# Editing a minibinder against Endodeoxyribonuclease resolvase

Target, Endodeoxyribonuclease resolvase: MNRLVIAGTIPSVNHMYRNVYVKGRAIKVYSAKARKWFDEAVIQATEWRLQNKWQTSKDKVIVKIWFYYPNAIKRDTHNGLKILLDALEDARIYENDKTALPHVMDYVIDRRRPRVEIELERYE

Starting binder: QKTKEEKEKEKEKEEKFIIAQLNRLRKAFRNFYYLQEYYGNDEDYKEYLEEARESLKYRMKLFKLEVDEFLKQ

Predicted complex (target, then binder):
Amino acid sequence: MNRLVIAGTIPSVNHMYRNVYVKGRAIKVYSAKARKWFDEAVIQATEWRLQNKWQTSKDKVIVKIWFYYPNAIKRDTHNGLKILLDALEDARIYENDKTALPHVMDYVIDRRRPRVEIELERYE
Amino acid sequence: QKTKEEKEKEKEKEEKFIIAQLNRLRKAFRNFYYLQEYYGNDEDYKEYLEEARESLKYRMKLFKLEVDEFLKQ
């Protein structure tokens, strides 16, 4: 089974959300950059699921993650996990991200092709 | 092995998922159409119109992927 590849770089935590005020309440929504990344991630993961005939999991899934960053700027690899796991849920890799077991395997600098590579393993 | 009843429930669940995607596409279209009709020439809304256009394109692409797979069955 081929790796799932999601192009681009997850925005930093500081650029992940913006506030929208509805009836006097502040609601956090994805920033424009995060929304774009998320939407593209859902499309790419959905294409991967269909091409690889991956059956949507109801059970635990190990999500092995490699980050390929565009430069050497220091980043916390954990900061993008939630948006990534949410995108995989929306792409129906699993029914609920509560059963997703993320493992950040490594980070690499790849100036020509920033991306996230993912290997999926059923826990059992 | 799945029973006939289990297969029928899975088809119903798949149908509901596809209908939900169709409804999301409908909402994206209505939002874009509204912004274009009422604010299409308004520079203050240019960014909102572009965001709505991209959202509609995203929903069209996702819906097509899911329907194409459904039609193979």

Every structure and every effect on binding described here comes from calculation rather than experiment.

## Design 1

The starting binder, the first reference, received K to R at position 61 and L to F at position 62. In its second helix, K61 and L62 both lay against target I43, and L62 also met T46.

The design underperformed in silico, and its placement on the target was uncertain. Phenylalanine may have been too bulky, although the two edits could not be judged separately.

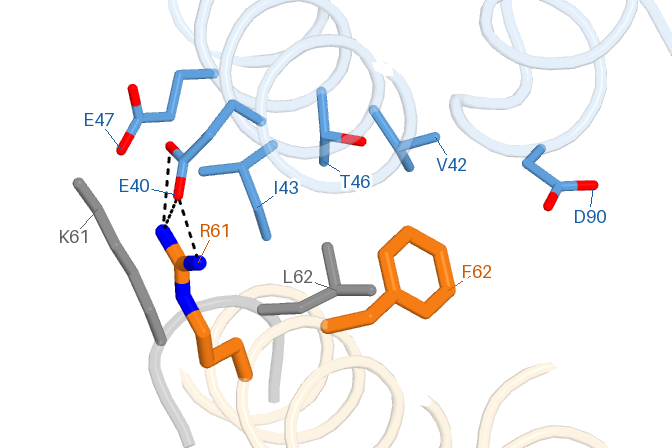
Binder edits L62F and K61R near target E40, I43 and T46, with old side chains gray, new ones orange and target residues blue. Throughout, dashed lines are the polar contacts of just the one model drawn; the description keeps to bonds found in a majority of the models.

## Design 2

The edits were K to L at position 61 and E to Q at position 69. K61 had touched target I43, and E69 had rested on target L50.

Predicted affinity was lower, and no reliable pose emerged. Leucine would seem a natural partner for isoleucine, but both edits removed charges that may have helped orient the helix.

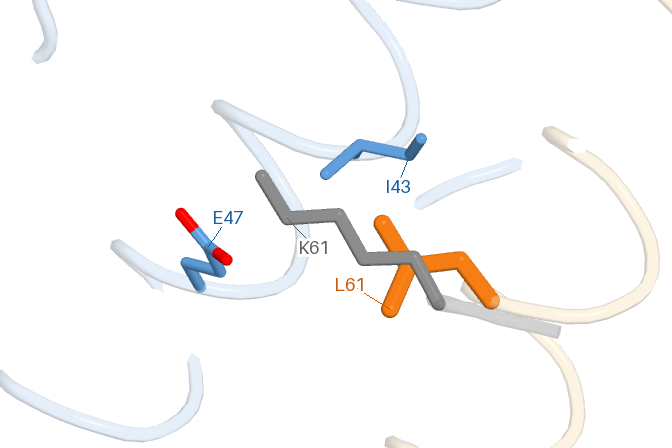
Binder edit K61L beside target I43 and E47.

## Design 3

This design combined L to M at position 62 with L to I at position 65. Both leucines had covered target I43, with L62 extending to T46 and L65 to E47.

The calculation disfavored the pair and left the binding mode unresolved. Both replacements were hydrophobic, so shape probably mattered: methionine is more flexible, and isoleucine branches closer to the backbone.

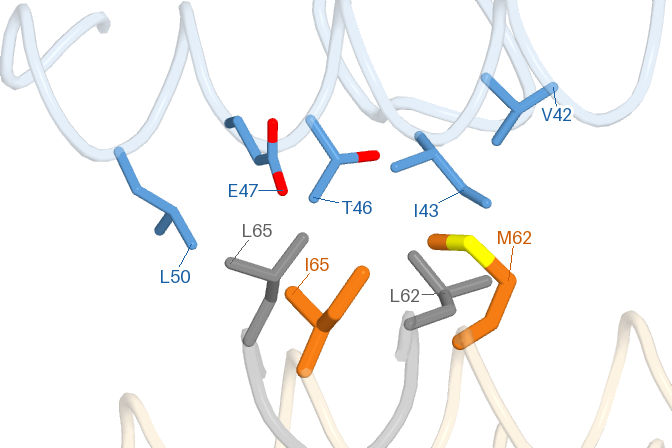
Binder edits L62M and L65I facing target I43, T46 and E47.

## Design 4

Y to Q at position 33 accompanied K to R at position 61. Y33, in the first helix, had no lasting target contact, while K61 lay on target I43.

This design outperformed the reference in silico and replaced it. R61 kept the I43 contact and added a salt bridge to target E40, plausibly through arginine's longer reach. Binder E14 also gained a bridge to target R92, while Q33 made no steady contact. The result cast suspicion on F62 in design 1.

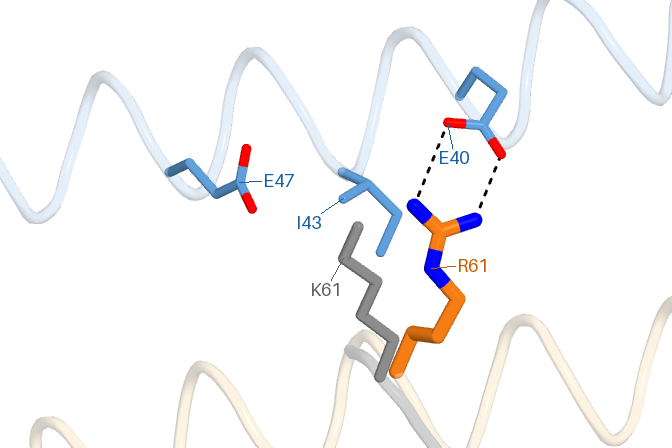
Binder edit K61R with target E40, I43 and E47.

## Design 5

The edits were Y to N at position 58, L to N at position 62 and E to G at position 66. Y58 had covered target D39, V42 and I43, L62 had met V42, I43 and T46, and E66 had paired with R49.

Predicted affinity was far lower, with no dependable pose. The edits likely stripped away nonpolar cover and a salt bridge together, and glycine may have loosened the helix.

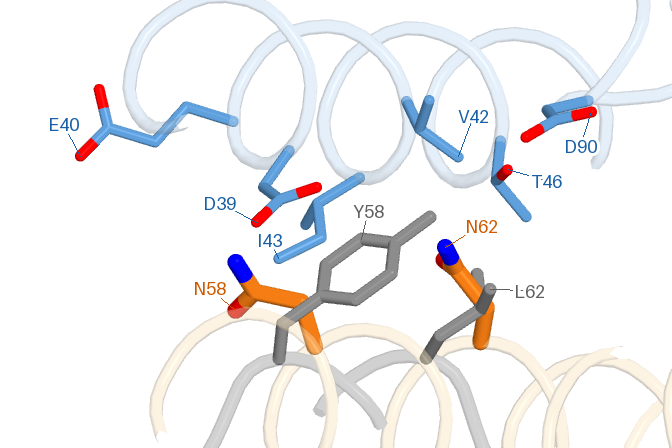
Binder edits Y58N and L62N near target D39, V42, I43 and T46.

## Design 6

K to D at position 13 and E to Q at position 14 joined Y to R at position 58. K13 had grazed target K58, E14 had bridged to R92, and Y58 had lain across D39, V42 and I43.

The design underperformed in silico. Binder R58 bridged to target D39 and touched K36 and I43, but left V42, while D13 and Q14 held no steady contacts. The binder shifted, gaining a bridge from its R24 to target D90 but losing L65's contact with target T46. The new polar contacts apparently could not repay those losses.

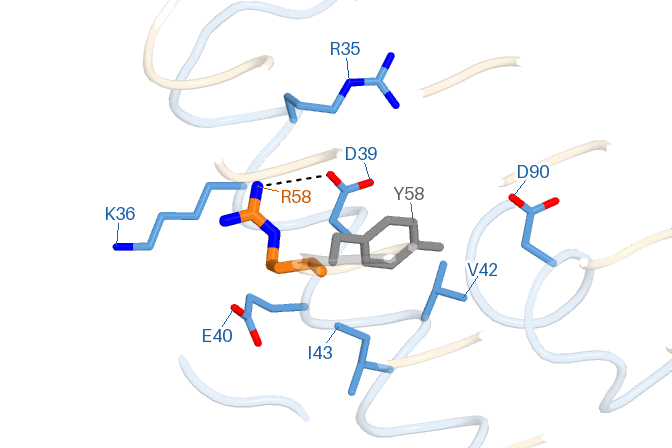
Binder edit Y58R among target K36, D39, V42 and I43.

## Design 7

This design paired K to E at position 13 with E to Q at position 14. In the reference, K13 brushed target K58 and E14 formed a salt bridge with target R92.

The calculation disfavored it. E13 gained a bridge to target K58, but Q14 had no lasting partner. Matching a nearby charge was not enough, and either edit could have caused the decline.

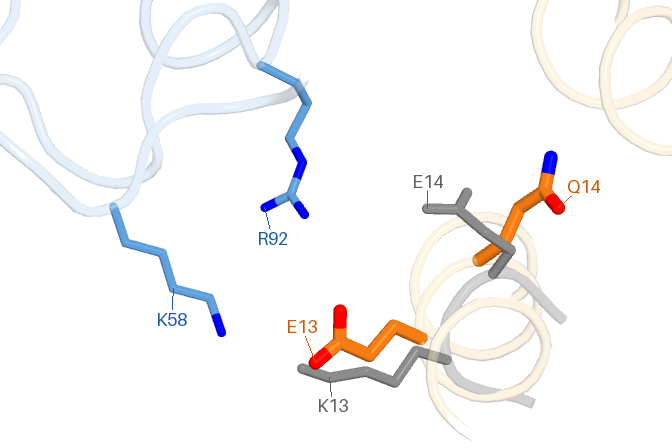
Binder edits K13E and E14Q with target K58 and R92.

## Design 8

The edits were Y to K at position 58 and E to D at position 66. The tyrosine had spanned target D39, V42 and I43, and the glutamate had bridged to R49.

Predicted affinity was lower, and the pose was uncertain. Lysine probably covered the nonpolar patch less well than a ring, and aspartate may have been too short to reach R49.

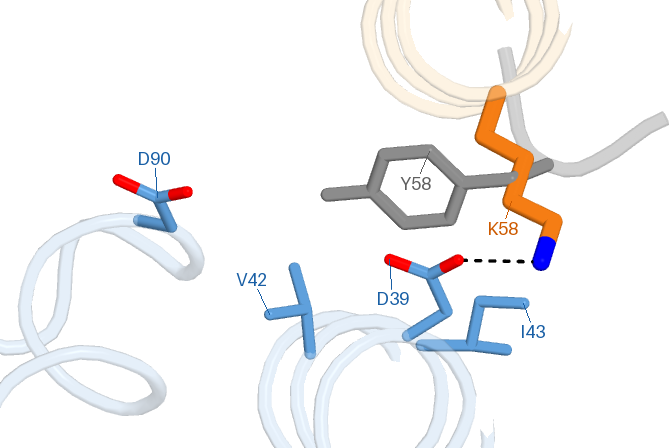
Binder edit Y58K facing target D39, V42 and I43.

## Design 9

Two aromatics were exchanged: F to Y at position 17 and Y to F at position 58. F17 had rested on target R92, and Y58 on D39, V42 and I43.

The calculation favored this design, which became the reference. Both rings kept the same partners, so the contacts did not explain the gain. Possibly a hydroxyl suited the polar surroundings of R92 better than the edge of the nonpolar patch.

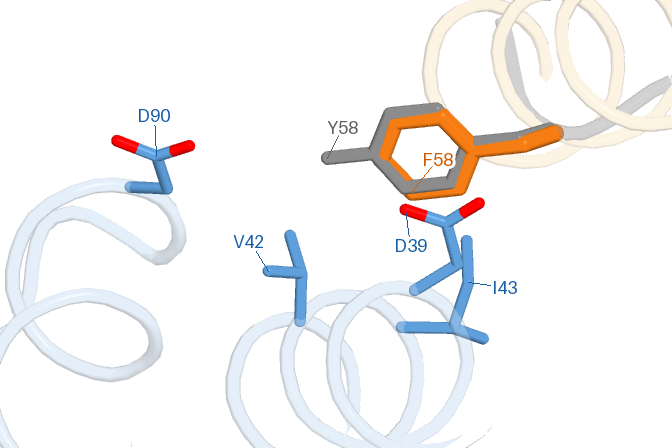
Binder edit Y58F against target D39, V42 and I43.

## Design 10

R to Q at position 61 came with E to R at position 66. R61 had bridged to target E40 and touched I43, while E66 had bridged to R49.

The design underperformed in silico by a wide margin and had no convincing placement. Neither salt bridge could survive these edits, and binder R66 would likely repel target R49.

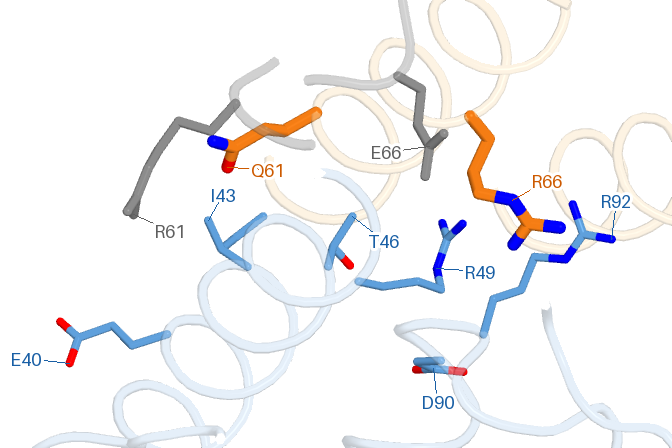
Binder edits E66R and R61Q near target E40, I43 and R49.

## Design 11

The edits were E to Y at position 51 and L to A at position 65. E51 had paired with R18 on a target strand, and L65 had contacted I43, T46 and E47 on a target helix.

Predicted affinity was much lower, and the pose could not be trusted. Alanine probably left a gap over the helix, while tyrosine offered R18 no opposite charge.

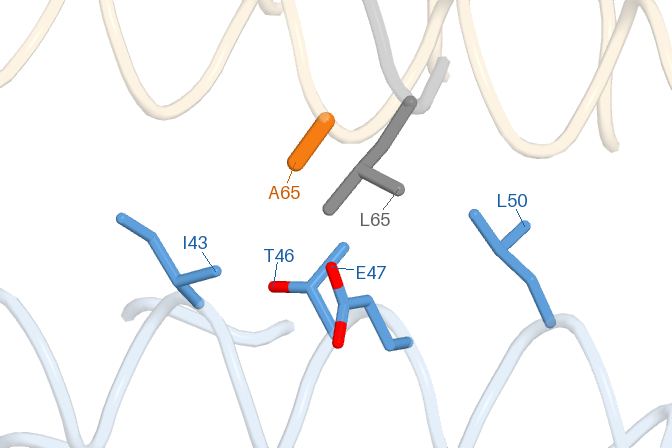
Binder edit L65A opposite target I43, T46 and E47.

## Design 12

This design carried K to N at position 57 and E to D at position 69. K57 had no regular target partner, and E69 lay against target L50.

It outperformed the reference in silico, and both edits were kept. D69 still touched L50 and N57 remained without a partner, so the contacts offered no clear explanation.

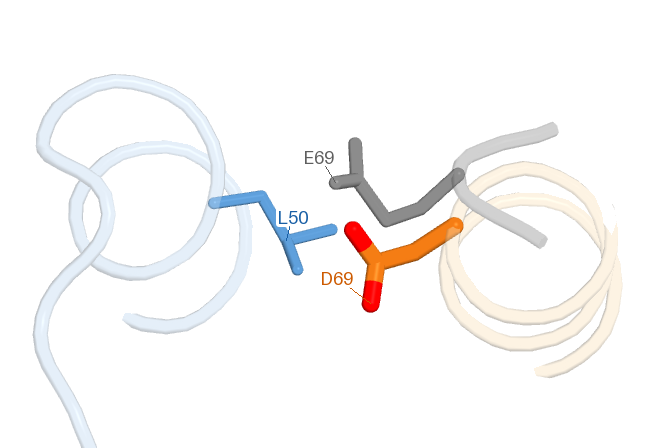
Binder edit E69D beside target L50.

## Design 13

The edits were E to D at position 51, R to Q at position 61 and E to T at position 66. The old residues had bridged to target R18, E40 and R49, respectively, with R61 also touching I43.

The calculation strongly disfavored the design and found no reliable pose. Two charges were removed and another was drawn closer to the backbone, probably weakening the pairings along the second helix.

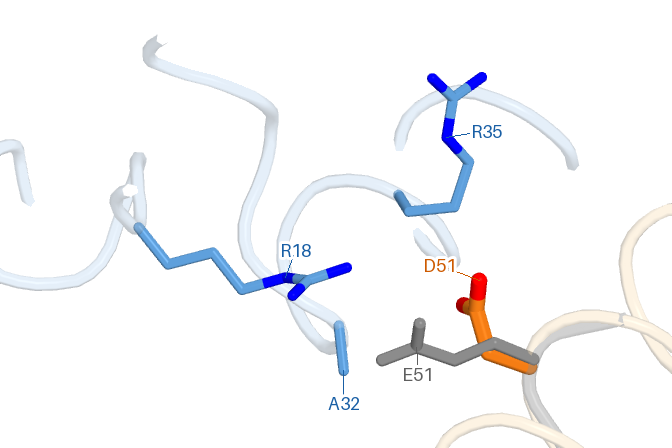
Binder edit E51D laid onto the earlier design's pose, near target R18, A32 and R35.

## Design 14

E to D at position 54 accompanied F to D at position 58 and L to Y at position 65. E54 had only grazed target K36, F58 had covered D39, V42 and I43, and L65 had met I43 and E47.

Predicted affinity was far lower, with the binding mode unresolved. Binder D58 would put a negative charge beside target D39 while uncovering nonpolar surface, and tyrosine may have crowded the leucine's site.

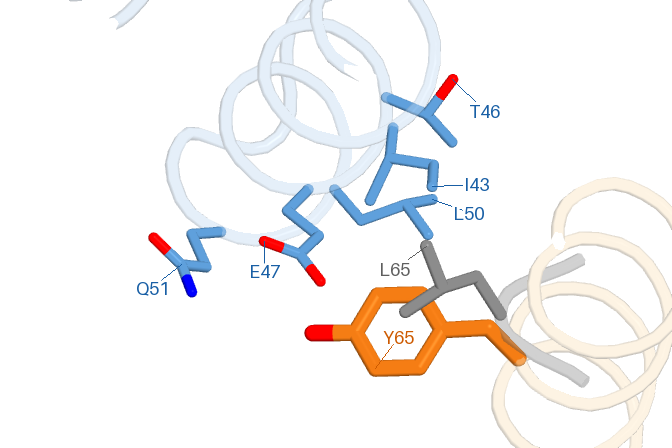
Binder edit L65Y near target I43, T46, E47 and L50.

## Design 15

The edits were Y to K at position 17 and R to K at position 61. Y17 had leaned on target R92, while R61 had engaged E40 and I43.

The design underperformed markedly in silico, leaving its pose in doubt. K17 would face a like charge in R92, and lysine at position 61 had lacked the E40 bridge in the starting binder. Both probably contributed.

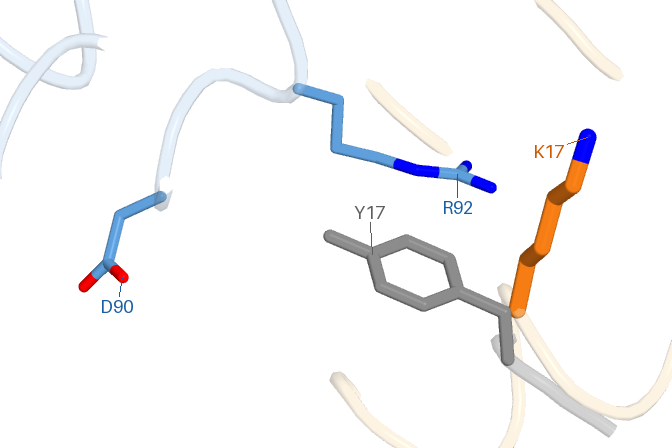
Binder edit Y17K laid onto the earlier design's pose, with target D90 and R92.

## Design 16

This design combined Y to Q at position 17, E to N at position 54 and R to N at position 61. Y17 had contacted target R92, E54 had brushed K36, and R61 had held E40 and I43.

It was disfavored by the calculation. In a shifted pose, Q17 touched target R49 and hydrogen bonded to T56 and R92, while binder Q21 and R24 bonded to the backbone of target D90. However, N54 and N61 had no steady partners, and L65 left target I43. The first helix's gains apparently did not offset the second's losses.

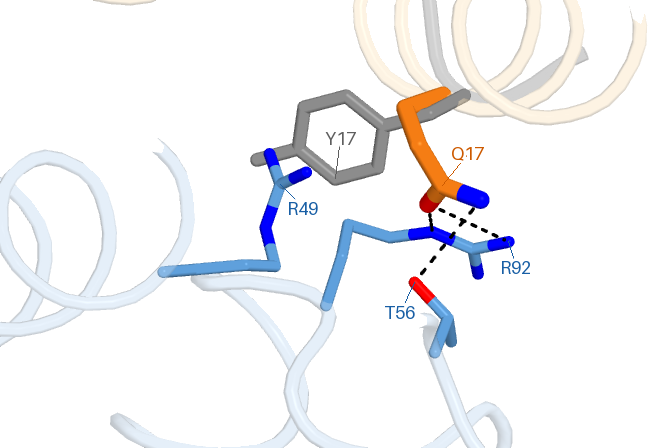
Binder edit Y17Q with target R49, T56 and R92, the old binder laid onto the new pose.

## Design 17

The first helix received E to K at position 15, N to R at position 23 and R to K at position 24. None of the old residues had a lasting target contact.

Predicted affinity was higher, making this the new reference. The replacements had no steady contacts either, so any benefit was presumably indirect, perhaps through overall charge or helix stability.

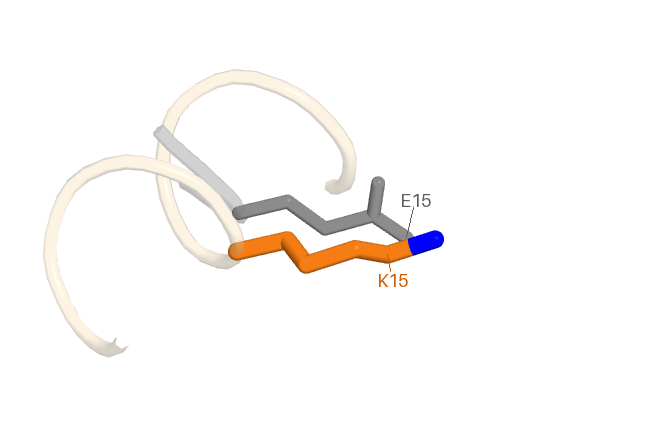
Binder edit E15K, with no target residue close enough to be drawn.

## Design 18

The edits were E to Q at position 14, Q to L at position 21 and F to Y at position 70. Only E14 had a regular partner, forming a salt bridge with target R92.

The calculation favored the design, and it became the reference. Q14 merely grazed target L50, while L21 and Y70 made no steady contacts, leaving the gain unexplained. The R92 bridge was dispensable here, suggesting that designs 6 and 7 may have suffered from their other edits.

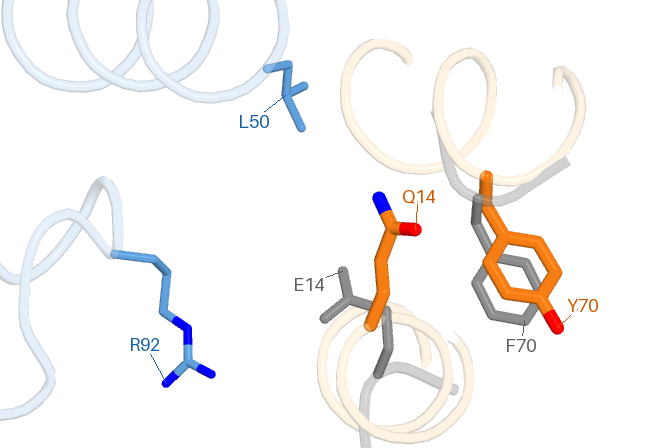
Binder edits E14Q and F70Y with target L50 and R92.

## Design 19

K to S at position 13 joined E to A at position 54 and R to F at position 61. K13 had bridged to target E95, E54 had skimmed K36, and R61 had paired with E40 while touching I43.

The design underperformed in silico. F61 kept only the I43 contact, and S13 and A54 had no steady partners. Binder L62 also lost target I43, and L65 lost I43 and T46. The ring may have displaced its neighbors, compounding the loss of the salt bridges.

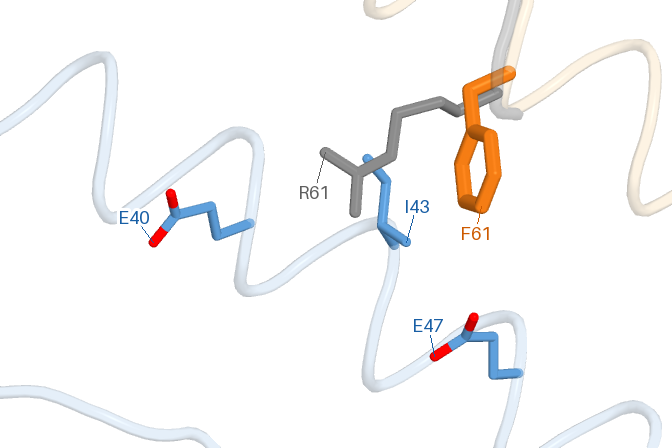
Binder edit R61F near target E40, I43 and E47.

## The resulting binder

Design 18 was the best overall, combining the edits of designs 4, 9, 12, 17 and 18. Its predicted affinity was far higher than the starting binder's, and its interface was modelled with confidence.

Final binder: QKTKEEKEKEKEKQKKYIIALLRKLRKAFRNFQYLQEYYGNDEDYKEYLEEARESLNFRMRLFKLEVDDYLKQ

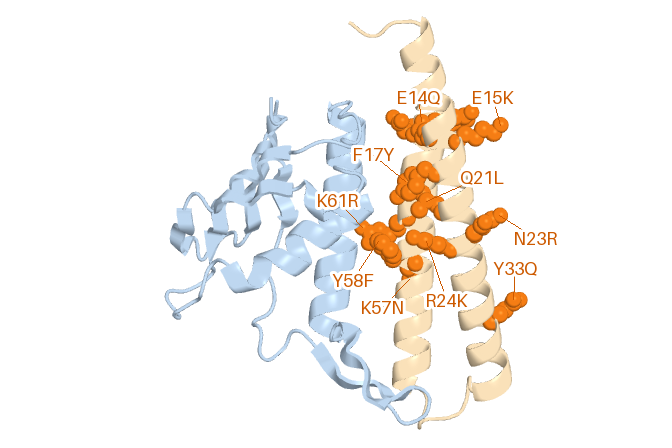
The whole final complex, with the target pale blue, the binder pale orange and side chains that differ from the start as orange spheres.

## What this target wants from a binder

The predictions favored nonpolar cover for the target helix around V42, I43 and T46, supplied by phenylalanine at binder position 58 and leucines at 62 and 65. Designs with polar or charged residues at 58, or with either leucine replaced, all underperformed.

Around that core, the calculation favored long side chains of complementary charge: binder R61 for target E40, E66 for R49, E51 for R18 and K13 for E95. At the edges, it favored tyrosine at position 17, lying on target R92 and hydrogen bonding to the backbone of D90, and accepted aspartate at position 69 against target L50.

Edits always came in groups, so these preferences remain inferences. Taken together, the predictions argued against reshaping the leucines, shortening, neutralizing or reversing those charges, and trading core packing for peripheral polar contacts.